Supplementary Note: Sequential mutation of an antibody Fv against a hemerythrin-like domain protein

The target was a hemerythrin-like domain-containing protein from a Deltaproteobacteria bacterium; domains of this family are typically helical bundles. The binder was an antibody Fv, with its heavy chain variable domain called HC and its light chain variable domain LC. All structures and binding effects described here were predicted by computation; none was measured. Residues are numbered sequentially along each chain as shown, not by an antibody numbering scheme.

Target sequence: MTSFDALESAHRDIVPRLQMLCDAVRDAGEKDQLVFFDEIRVRIEKAHSVDELLEPFMALSTSAFRGFAMNWESIAILDEVLETSSHISEILARGEETVH

Starting design, HC then LC: VH: EVQLVESGGGLVQPGGSLRLSCAASGFTDSIPLIHWVRQAPGKGLEWVAYILTKYGLTSYADSVKGRFTISADTSKNTAYLQMNSLRAEDTAVYYCARPDYDDDDDEMRVYWGQGTLVTVSS VL: DIQMTQSPSSLSASVGDRVTITCRASQSIINRLAWYQQKPGKAPKLLIYSASTLQSGVPSRFSGSRSGTDFTLTISSLQPEDFATYYCQQMRISRWTFGQGTKVEIK

Here is the predicted structure of the unmutated complex.
């Protein structure tokens, strides 16, 4: 199941953007938001297989239901994170990941 | 009196390069978020790119990805669009636009510049 | 990305007519929709933001409404200066998208 490209893409594209999001919510003083998104960032960073991406991607996809009052900068960064994670999820659902 | 002024448009041959500028004045804060939007002659509005300057986040439309680069110089309150490998279909009036977002979520005004014309033609 | 489907692409109307223009978003954008008026050679002019909030200086004959992902711009009594092209725009995510435009022409 694991595709090197999917896991590599998550590490390359999602982790840095989640770090930007963590920086933004930290700057805003939003401690609950920081704890939530930093935990997701760490789980993706530590993932060694595509299967380990499933739970953190689910947490991202449902983040809108957490009731966070996010400022506009944080929302902009989160939207890019969600766009990227959705793209990876679509590739995985179609079975189009590349094996190296 | 808030104002966005685009400059740097002109005539360029296909494959050429051009750098657009968007100078902001009259705002109480530095440039936090700037968009470029273009409109080809007789066509609709097409979003091109944005930059969120504080965190270095950029995003591009698929039509320009890899050819255009958005950047900002906060000390000059100016955003830039570097356009490389220009094609005839890049001919358009280019606008910069700045959302002025209130944390209240209920207000999102947008300020537009007057536009600068880019013509890509032999 | 969020697609905005605007209709009609053009319409002909007379001074005094009620004009209705619609946009549909491909997914929820809550109230984060703007309406613009554009005349030839000019930048878009913001008419309505947050789906229904009238921009300062815009005549009260303009109004906006939302039903789910369907948005409507209404001009209650068309005036000569209202002949222009109108665009909707989603602002829910920073990767902005616009409707295709509606050209309102004199009948």

In its modelled pose, the starting design sat mainly on target helices. HC Pro32 and Leu33 (CDR-H1), Leu52 (CDR-H2) and Tyr101 (CDR-H3) packed against target Trp72. In CDR-H2, Tyr50 and Ser59 hydrogen-bonded to target Glu80, Lys54 formed a salt bridge with Asp27, Leu57 lay over Met20, Ile77 and Glu80, and Tyr55 packed among Asp23, Ala24, Glu73 and Ile77 while hydrogen-bonding to Asp27. In CDR-L3, LC Arg92 paired with target Asp79, which Ile93 also touched. Each candidate below carried two mutations and was compared with the incumbent, the best design up to that point.

1. The first candidate combined HC L57I (CDR-H2) with HC Y101H (CDR-H3), and it was a poorer predicted binder than the starting design, which remained the incumbent. Ile57 kept target Ile77 and Glu80 but lost Met20, while His101 still packed on Trp72. The pose also shifted: HC Tyr55 lost its hydrogen bond to Asp27 and Ser59 its bond to Glu80, although Tyr50 gained Ala76 and Met108 gained Trp72. A likely reason is that the new contacts did not make up for the lost polar ones; the two mutations cannot be separated.

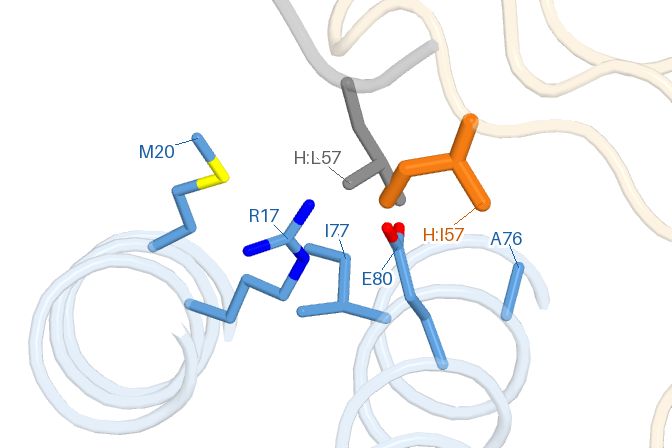
Close-up of HC L57I, with the old side chain in gray, the new one in orange and target residues Arg17, Met20, Ala76, Ile77 and Glu80 in blue. Only one of the repeated predictions is pictured each time, with dashes for its possible hydrogen bonds; the text counts only contacts that most of the models share.

2. HC Y101F and HC R109G, both in CDR-H3, were introduced together, and the result was a better predicted binder that became the incumbent. Phe101 packed on target Trp72 just as Tyr101 had. Position 109 had no steady target contact as either Arg or Gly. Elsewhere, HC Asp105 gained packing against Trp72. Phe101 perhaps suited this site because it kept an aromatic ring against Trp72 without a polar hydroxyl, but the share owed to R109G is unknown.

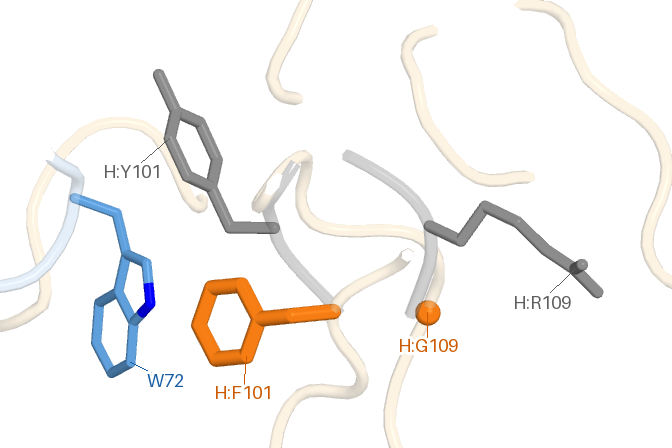
Close-up of HC Y101F and R109G, with target residue Trp72.

3. Two CDR-H2 mutations followed, HC L52G and HC Y55T. By the model, this candidate was far less likely to bind, and it was dropped. In the incumbent, Leu52 packed on target Trp72 and Ile77, while Tyr55 touched Met20, Asp23, Ala24, Glu73 and Ile77 and hydrogen-bonded to Asp27. The candidate's pose was too uncertain for its own contacts to be read. Both replacements removed bulk from a well-filled contact area, which probably hurt, though not in known proportions.

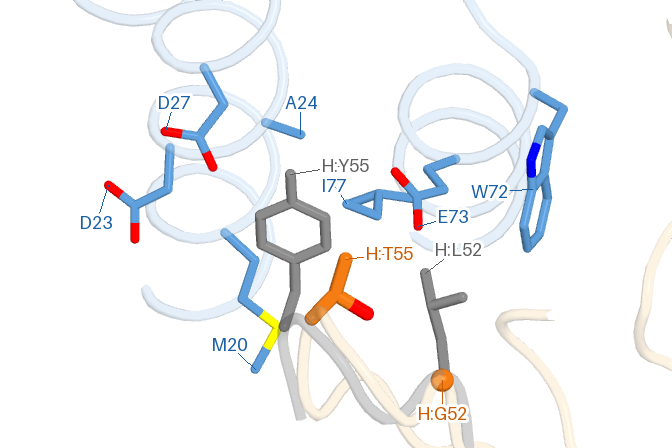
Close-up of HC Y55T and L52G, the variant laid onto the earlier design's pose, with target residues Met20, Asp23, Ala24, Asp27, Trp72, Glu73 and Ile77.

4. With HC Y50D and HC L57E, again in CDR-H2, computed binding went down by a large margin, so the incumbent stood. Tyr50 had hydrogen-bonded to target Glu80; Leu57 had packed on Arg17, Met20, Ile77 and Glu80. No reliable placement was obtained for either new side chain. Since both mutations brought a negative charge to a spot beside Glu80, repulsion is a plausible cause, even with Arg17 nearby.

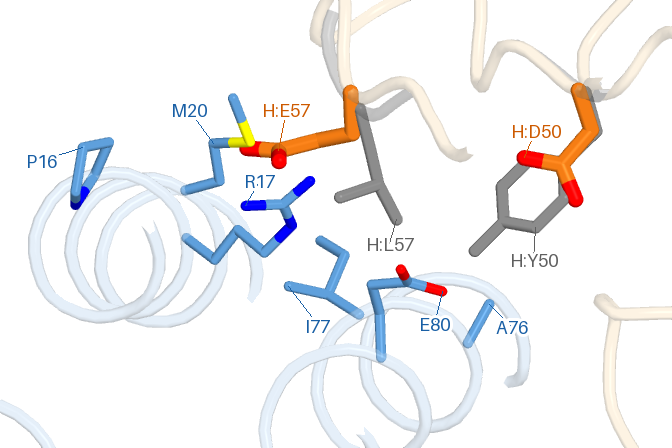
Close-up of HC L57E and Y50D, the variant laid onto the earlier design's pose, with target residues Pro16, Arg17, Met20, Ala76, Ile77 and Glu80.

5. The next candidate carried HC Y55F and HC G56D, neighbors in CDR-H2, and was a far poorer predicted binder; neither mutation was kept. Phe55 still packed on target Ala24, Glu73 and Ile77, but contact with Met20 and Asp23 was gone, as was the hydrogen bond to Asp27. Gly56 had only grazed Met20, and Asp56 made no steady contact. A new salt bridge from HC Lys54 to Glu73 did not rescue the design. Loss of the tyrosine hydroxyl probably contributed, but the added acid at position 56 may have too.

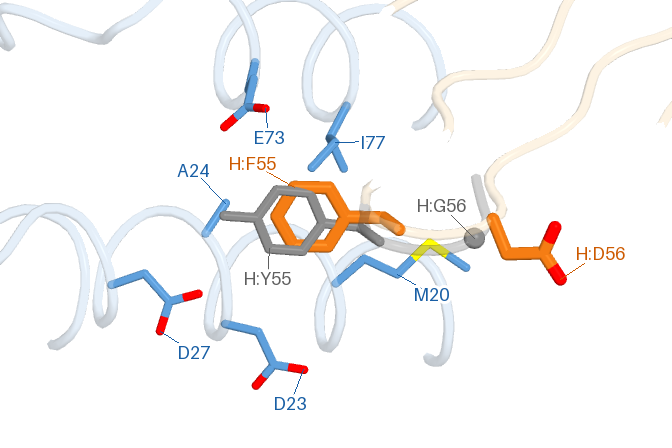
Close-up of HC Y55F and G56D, with target residues Met20, Asp23, Ala24, Asp27, Glu73 and Ile77.

6. HC D106N and HC E107I altered two CDR-H3 residues, and the model rated the pair more likely to bind; this candidate became the incumbent. Neither position had a steady target contact before or after. The gains appeared elsewhere: HC Tyr50 packed on target Glu80, HC Leu52 on Glu73, and LC Arg95 on Glu80. Removing two negative charges from a loop facing an acidic surface may have helped at a distance, though the contacts do not prove it.

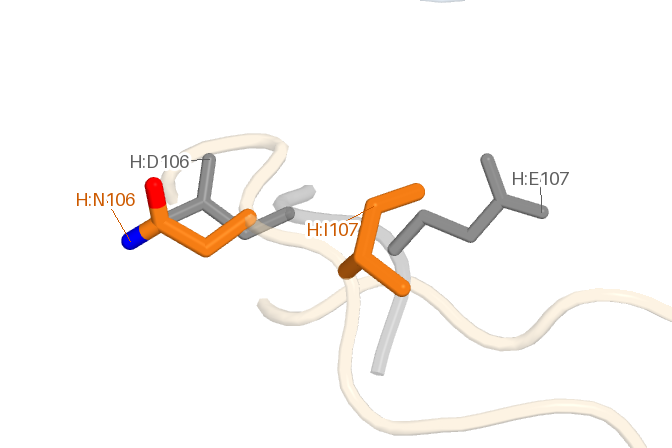
Close-up of HC D106N and E107I, where no target residue is close enough to be drawn.

7. Also in CDR-H3, HC D105G was paired with HC M108H. Computed binding went down, and the incumbent was retained. The side chain of Asp105 had hydrogen-bonded to the backbone of target Trp72 and packed on that residue; Gly105 merely brushed Trp72 and Ile75. Position 108 lacked a steady contact either way. HC Lys54 regained its salt bridge with Asp27, without overall benefit. The loss of Asp105's side chain is the likelier explanation, although M108H was not tested alone.

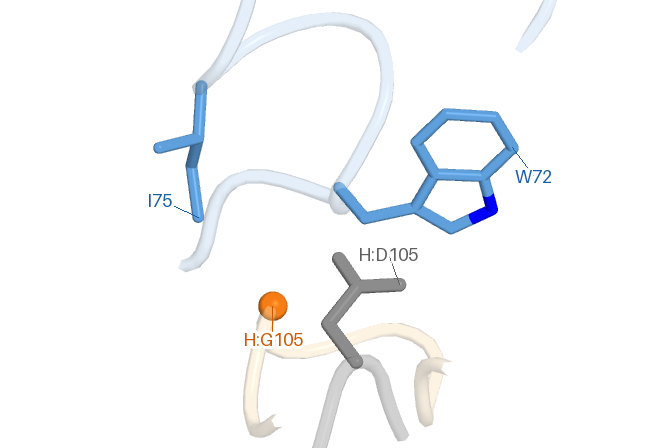
Close-up of HC D105G, the old binder laid onto the new pose, with target residues Trp72 and Ile75.

8. HC G56R and HC T58Y returned to CDR-H2, giving a candidate far less likely to bind, by the model, and it was set aside. Arg56 found no steady partner where Gly56 had lightly touched target Met20. The backbone of Thr58 had hydrogen-bonded to Arg17, whereas Tyr58 made only slight contact there. LC Arg95 also stopped packing on Glu80. The larger side chains may have crowded this edge of the interface, but which one mattered more is unresolved.

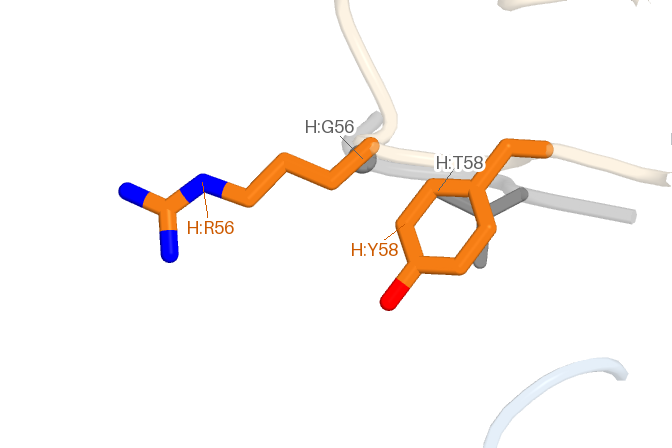
Close-up of HC T58Y and G56R, where no target residue is close enough to be drawn.

9. One mutation in each chain came next, HC G56L (CDR-H2) and LC I93E (CDR-L3). This was a poorer predicted binder, and the incumbent did not change. Leu56 touched target Met20 no more firmly than glycine had. Ile93 had packed on Asp79; Glu93 instead placed a like charge near that residue, a probable source of repulsion. HC Lys54 again formed a salt bridge with Asp27, which was not enough to compensate.

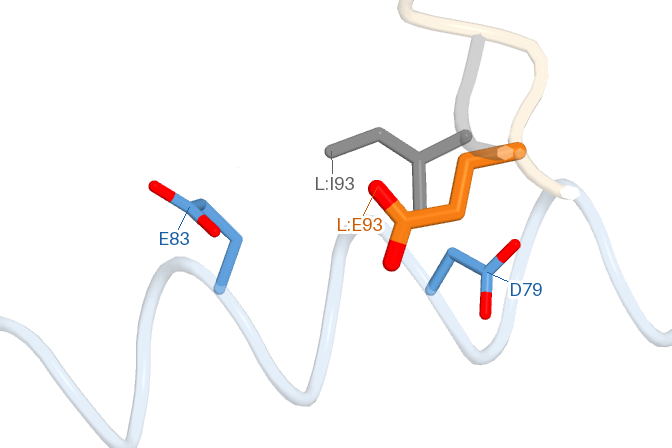
Close-up of LC I93E, with target residues Asp79 and Glu83.

10. HC S59W (CDR-H2) and HC D105E (CDR-H3) together made a far poorer predicted binder, so neither was carried forward. Trp59 packed on target Arg17 but gave up Ser59's hydrogen bond to Glu80. Glu105 kept its hydrogen bond to the backbone of Trp72 and also packed on Asn71. New salt bridges ran from LC Arg32 to Asp79 and LC Arg95 to Glu83, while HC Leu57 lost Glu80 and LC Ile93 lost Asp79. Because Glu105 preserved the local contacts, the bulky Trp59 is the more natural suspect, but not a proven one.

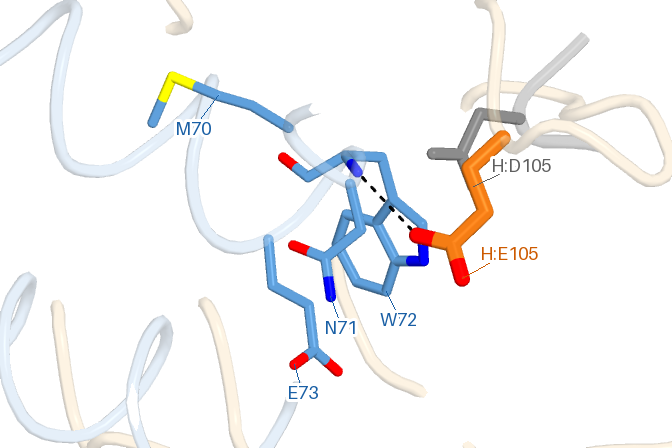
Close-up of HC D105E, with target residues Met70, Asn71, Trp72 and Glu73.

11. In the following candidate, HC P32L (CDR-H1) joined HC D105F (CDR-H3), and computed binding fell sharply; the incumbent held. Leu32 still packed on target Trp72, as Pro32 had. Phe105 packed on Trp72 and Ile75 but could not replace the side-chain hydrogen bond from Asp105 to the Trp72 backbone. That lost polar contact may explain part of the drop. HC Lys54 gained a salt bridge with Glu73, to no net advantage.

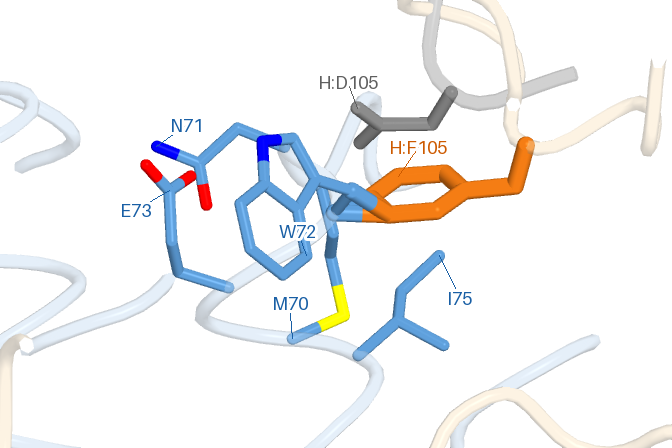
Close-up of HC D105F, the old binder laid onto the new pose, with target residues Met70, Asn71, Trp72, Glu73 and Ile75.

12. HC Y55N (CDR-H2) was combined with LC R95G (CDR-L3), and the model judged the candidate far less likely to bind. The incumbent therefore kept Tyr55, which packed on target Asp23, Ala24, Asp27, Glu73 and Ile77 and hydrogen-bonded to Asp27, along with LC Arg95, which packed on Glu80. The candidate's contacts could not be modelled with confidence. Asparagine is polar but much smaller than tyrosine and lacks its ring, a probable handicap here; the glycine may have added to it.

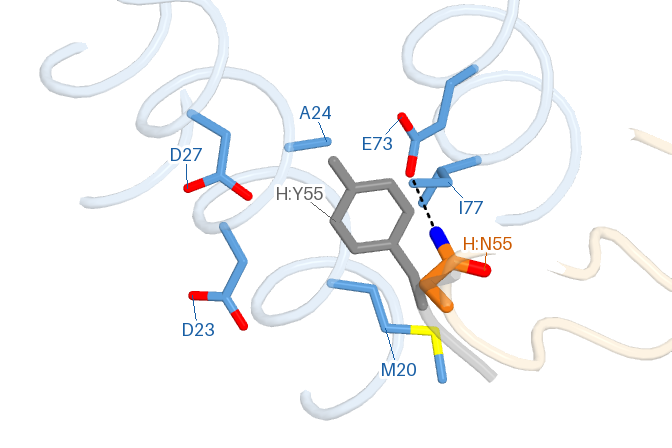
Close-up of HC Y55N, with target residues Met20, Asp23, Ala24, Asp27, Glu73 and Ile77.

13. HC Y55L and HC G56Q, side by side in CDR-H2, produced another far poorer predicted binder, which was not adopted. Tyr55 had the same contacts as before, and Gly56 only skimmed target Met20. Once more the new pose was too uncertain to interpret. Leucine offers greasy bulk but neither an aromatic ring nor a hydroxyl, which may be why it was a weak substitute, though Gln56 could share the blame.

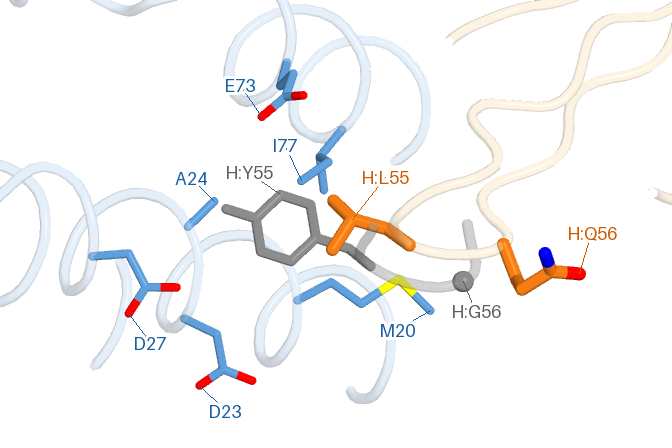
Close-up of HC Y55L and G56Q, with target residues Met20, Asp23, Ala24, Asp27, Glu73 and Ile77.

14. HC L33H (CDR-H1) and LC R95L (CDR-L3) were tried together, and computed binding went up, making this the incumbent. His33 packed on target Trp72 as Leu33 had, while Leu95 moved from Glu80 to Glu83. LC Arg32 gained a salt bridge with Asp79, and LC Arg92 packed on Asp79 and bridged to Glu83. Against this, HC Tyr50 lost both contacts with Glu80, and HC Asp105 lost its hydrogen bond to the Trp72 backbone. The new charge pairs may have outweighed those losses; the contacts do not show which mutation was responsible.

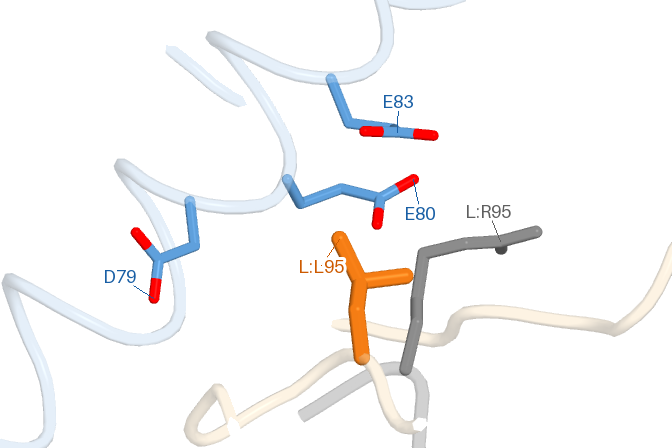
Close-up of LC R95L, with target residues Asp79, Glu80 and Glu83.

15. The last candidate bore HC Y55W and HC S59A in CDR-H2 and was a far poorer predicted binder than the incumbent, which was left unchanged. Trp55 kept all of Tyr55's packing and added target Met20, but hydrogen-bonded to Glu73 rather than Asp27. Ala59 lost the hydrogen bond to Glu80. HC Leu57 and the Thr58 backbone let go of Arg17, and LC Arg32 lost its salt bridge with Asp79. Extra size at position 55 may have disturbed its surroundings, with the loss of Ser59's hydroxyl as a second possible cause.

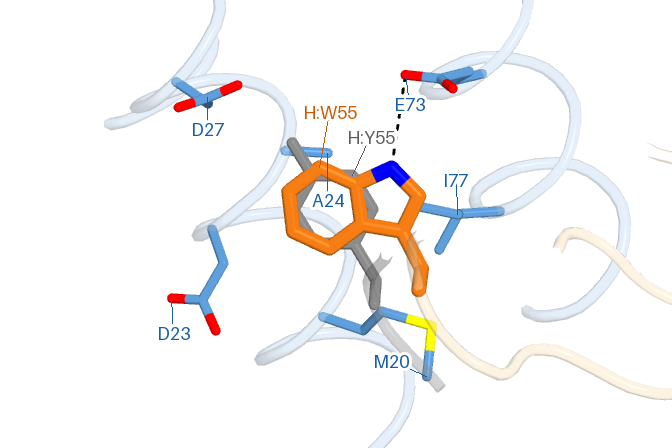
Close-up of HC Y55W, with target residues Met20, Asp23, Ala24, Asp27, Glu73 and Ile77.

The best design overall was thus the candidate from paragraph 14, carrying HC L33H, Y101F, D106N, E107I and R109G with LC R95L. It was a far better predicted binder than the starting design.

Final design, HC then LC: VH: EVQLVESGGGLVQPGGSLRLSCAASGFTDSIPHIHWVRQAPGKGLEWVAYILTKYGLTSYADSVKGRFTISADTSKNTAYLQMNSLRAEDTAVYYCARPDFDDDDNIMGVYWGQGTLVTVSS VL: DIQMTQSPSSLSASVGDRVTITCRASQSIINRLAWYQQKPGKAPKLLIYSASTLQSGVPSRFSGSRSGTDFTLTISSLQPEDFATYYCQQMRISLWTFGQGTKVEIK

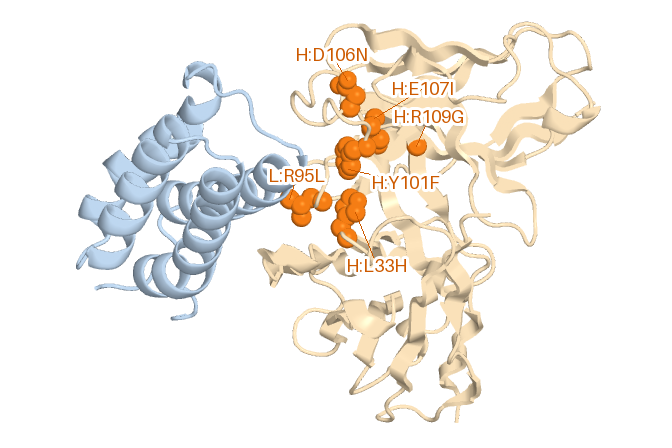
The whole final complex, with the target in pale blue, the binder in pale orange and the side chains that differ from the start as orange spheres.

What this target wanted from a binder, according to the predictions, was a snug CDR-H2 and a cluster of side chains around target Trp72. At HC position 55 they favored tyrosine, which combined an aromatic ring with a hydrogen bond to Asp27: Thr, Phe, Asn, Leu and Trp all came with large losses, though always alongside a second mutation. Leucine was favored at HC 57 over Ile or Glu, and serine at HC 59, bonded to Glu80, over Trp or Ala. Glycine was best left at HC 56, where Asp, Arg, Leu and Gln all appeared in poorer candidates.

Around Trp72, the predictions favored phenylalanine at HC 101 and accepted histidine at HC 33. Aspartate at HC 105 outlasted Gly, Glu and Phe, even though its hydrogen bond was absent from the final model. In the LC, Arg32 and Arg92 matched the target's acidic Asp79 and Glu83, and Ile93 was preferred to Glu.

The main things to avoid were new acids facing the target's acidic helices, loss of polar contacts to Asp27 or Glu80, and extra bulk in CDR-H2. Because mutations were always paired, these remain predicted preferences, not isolated effects.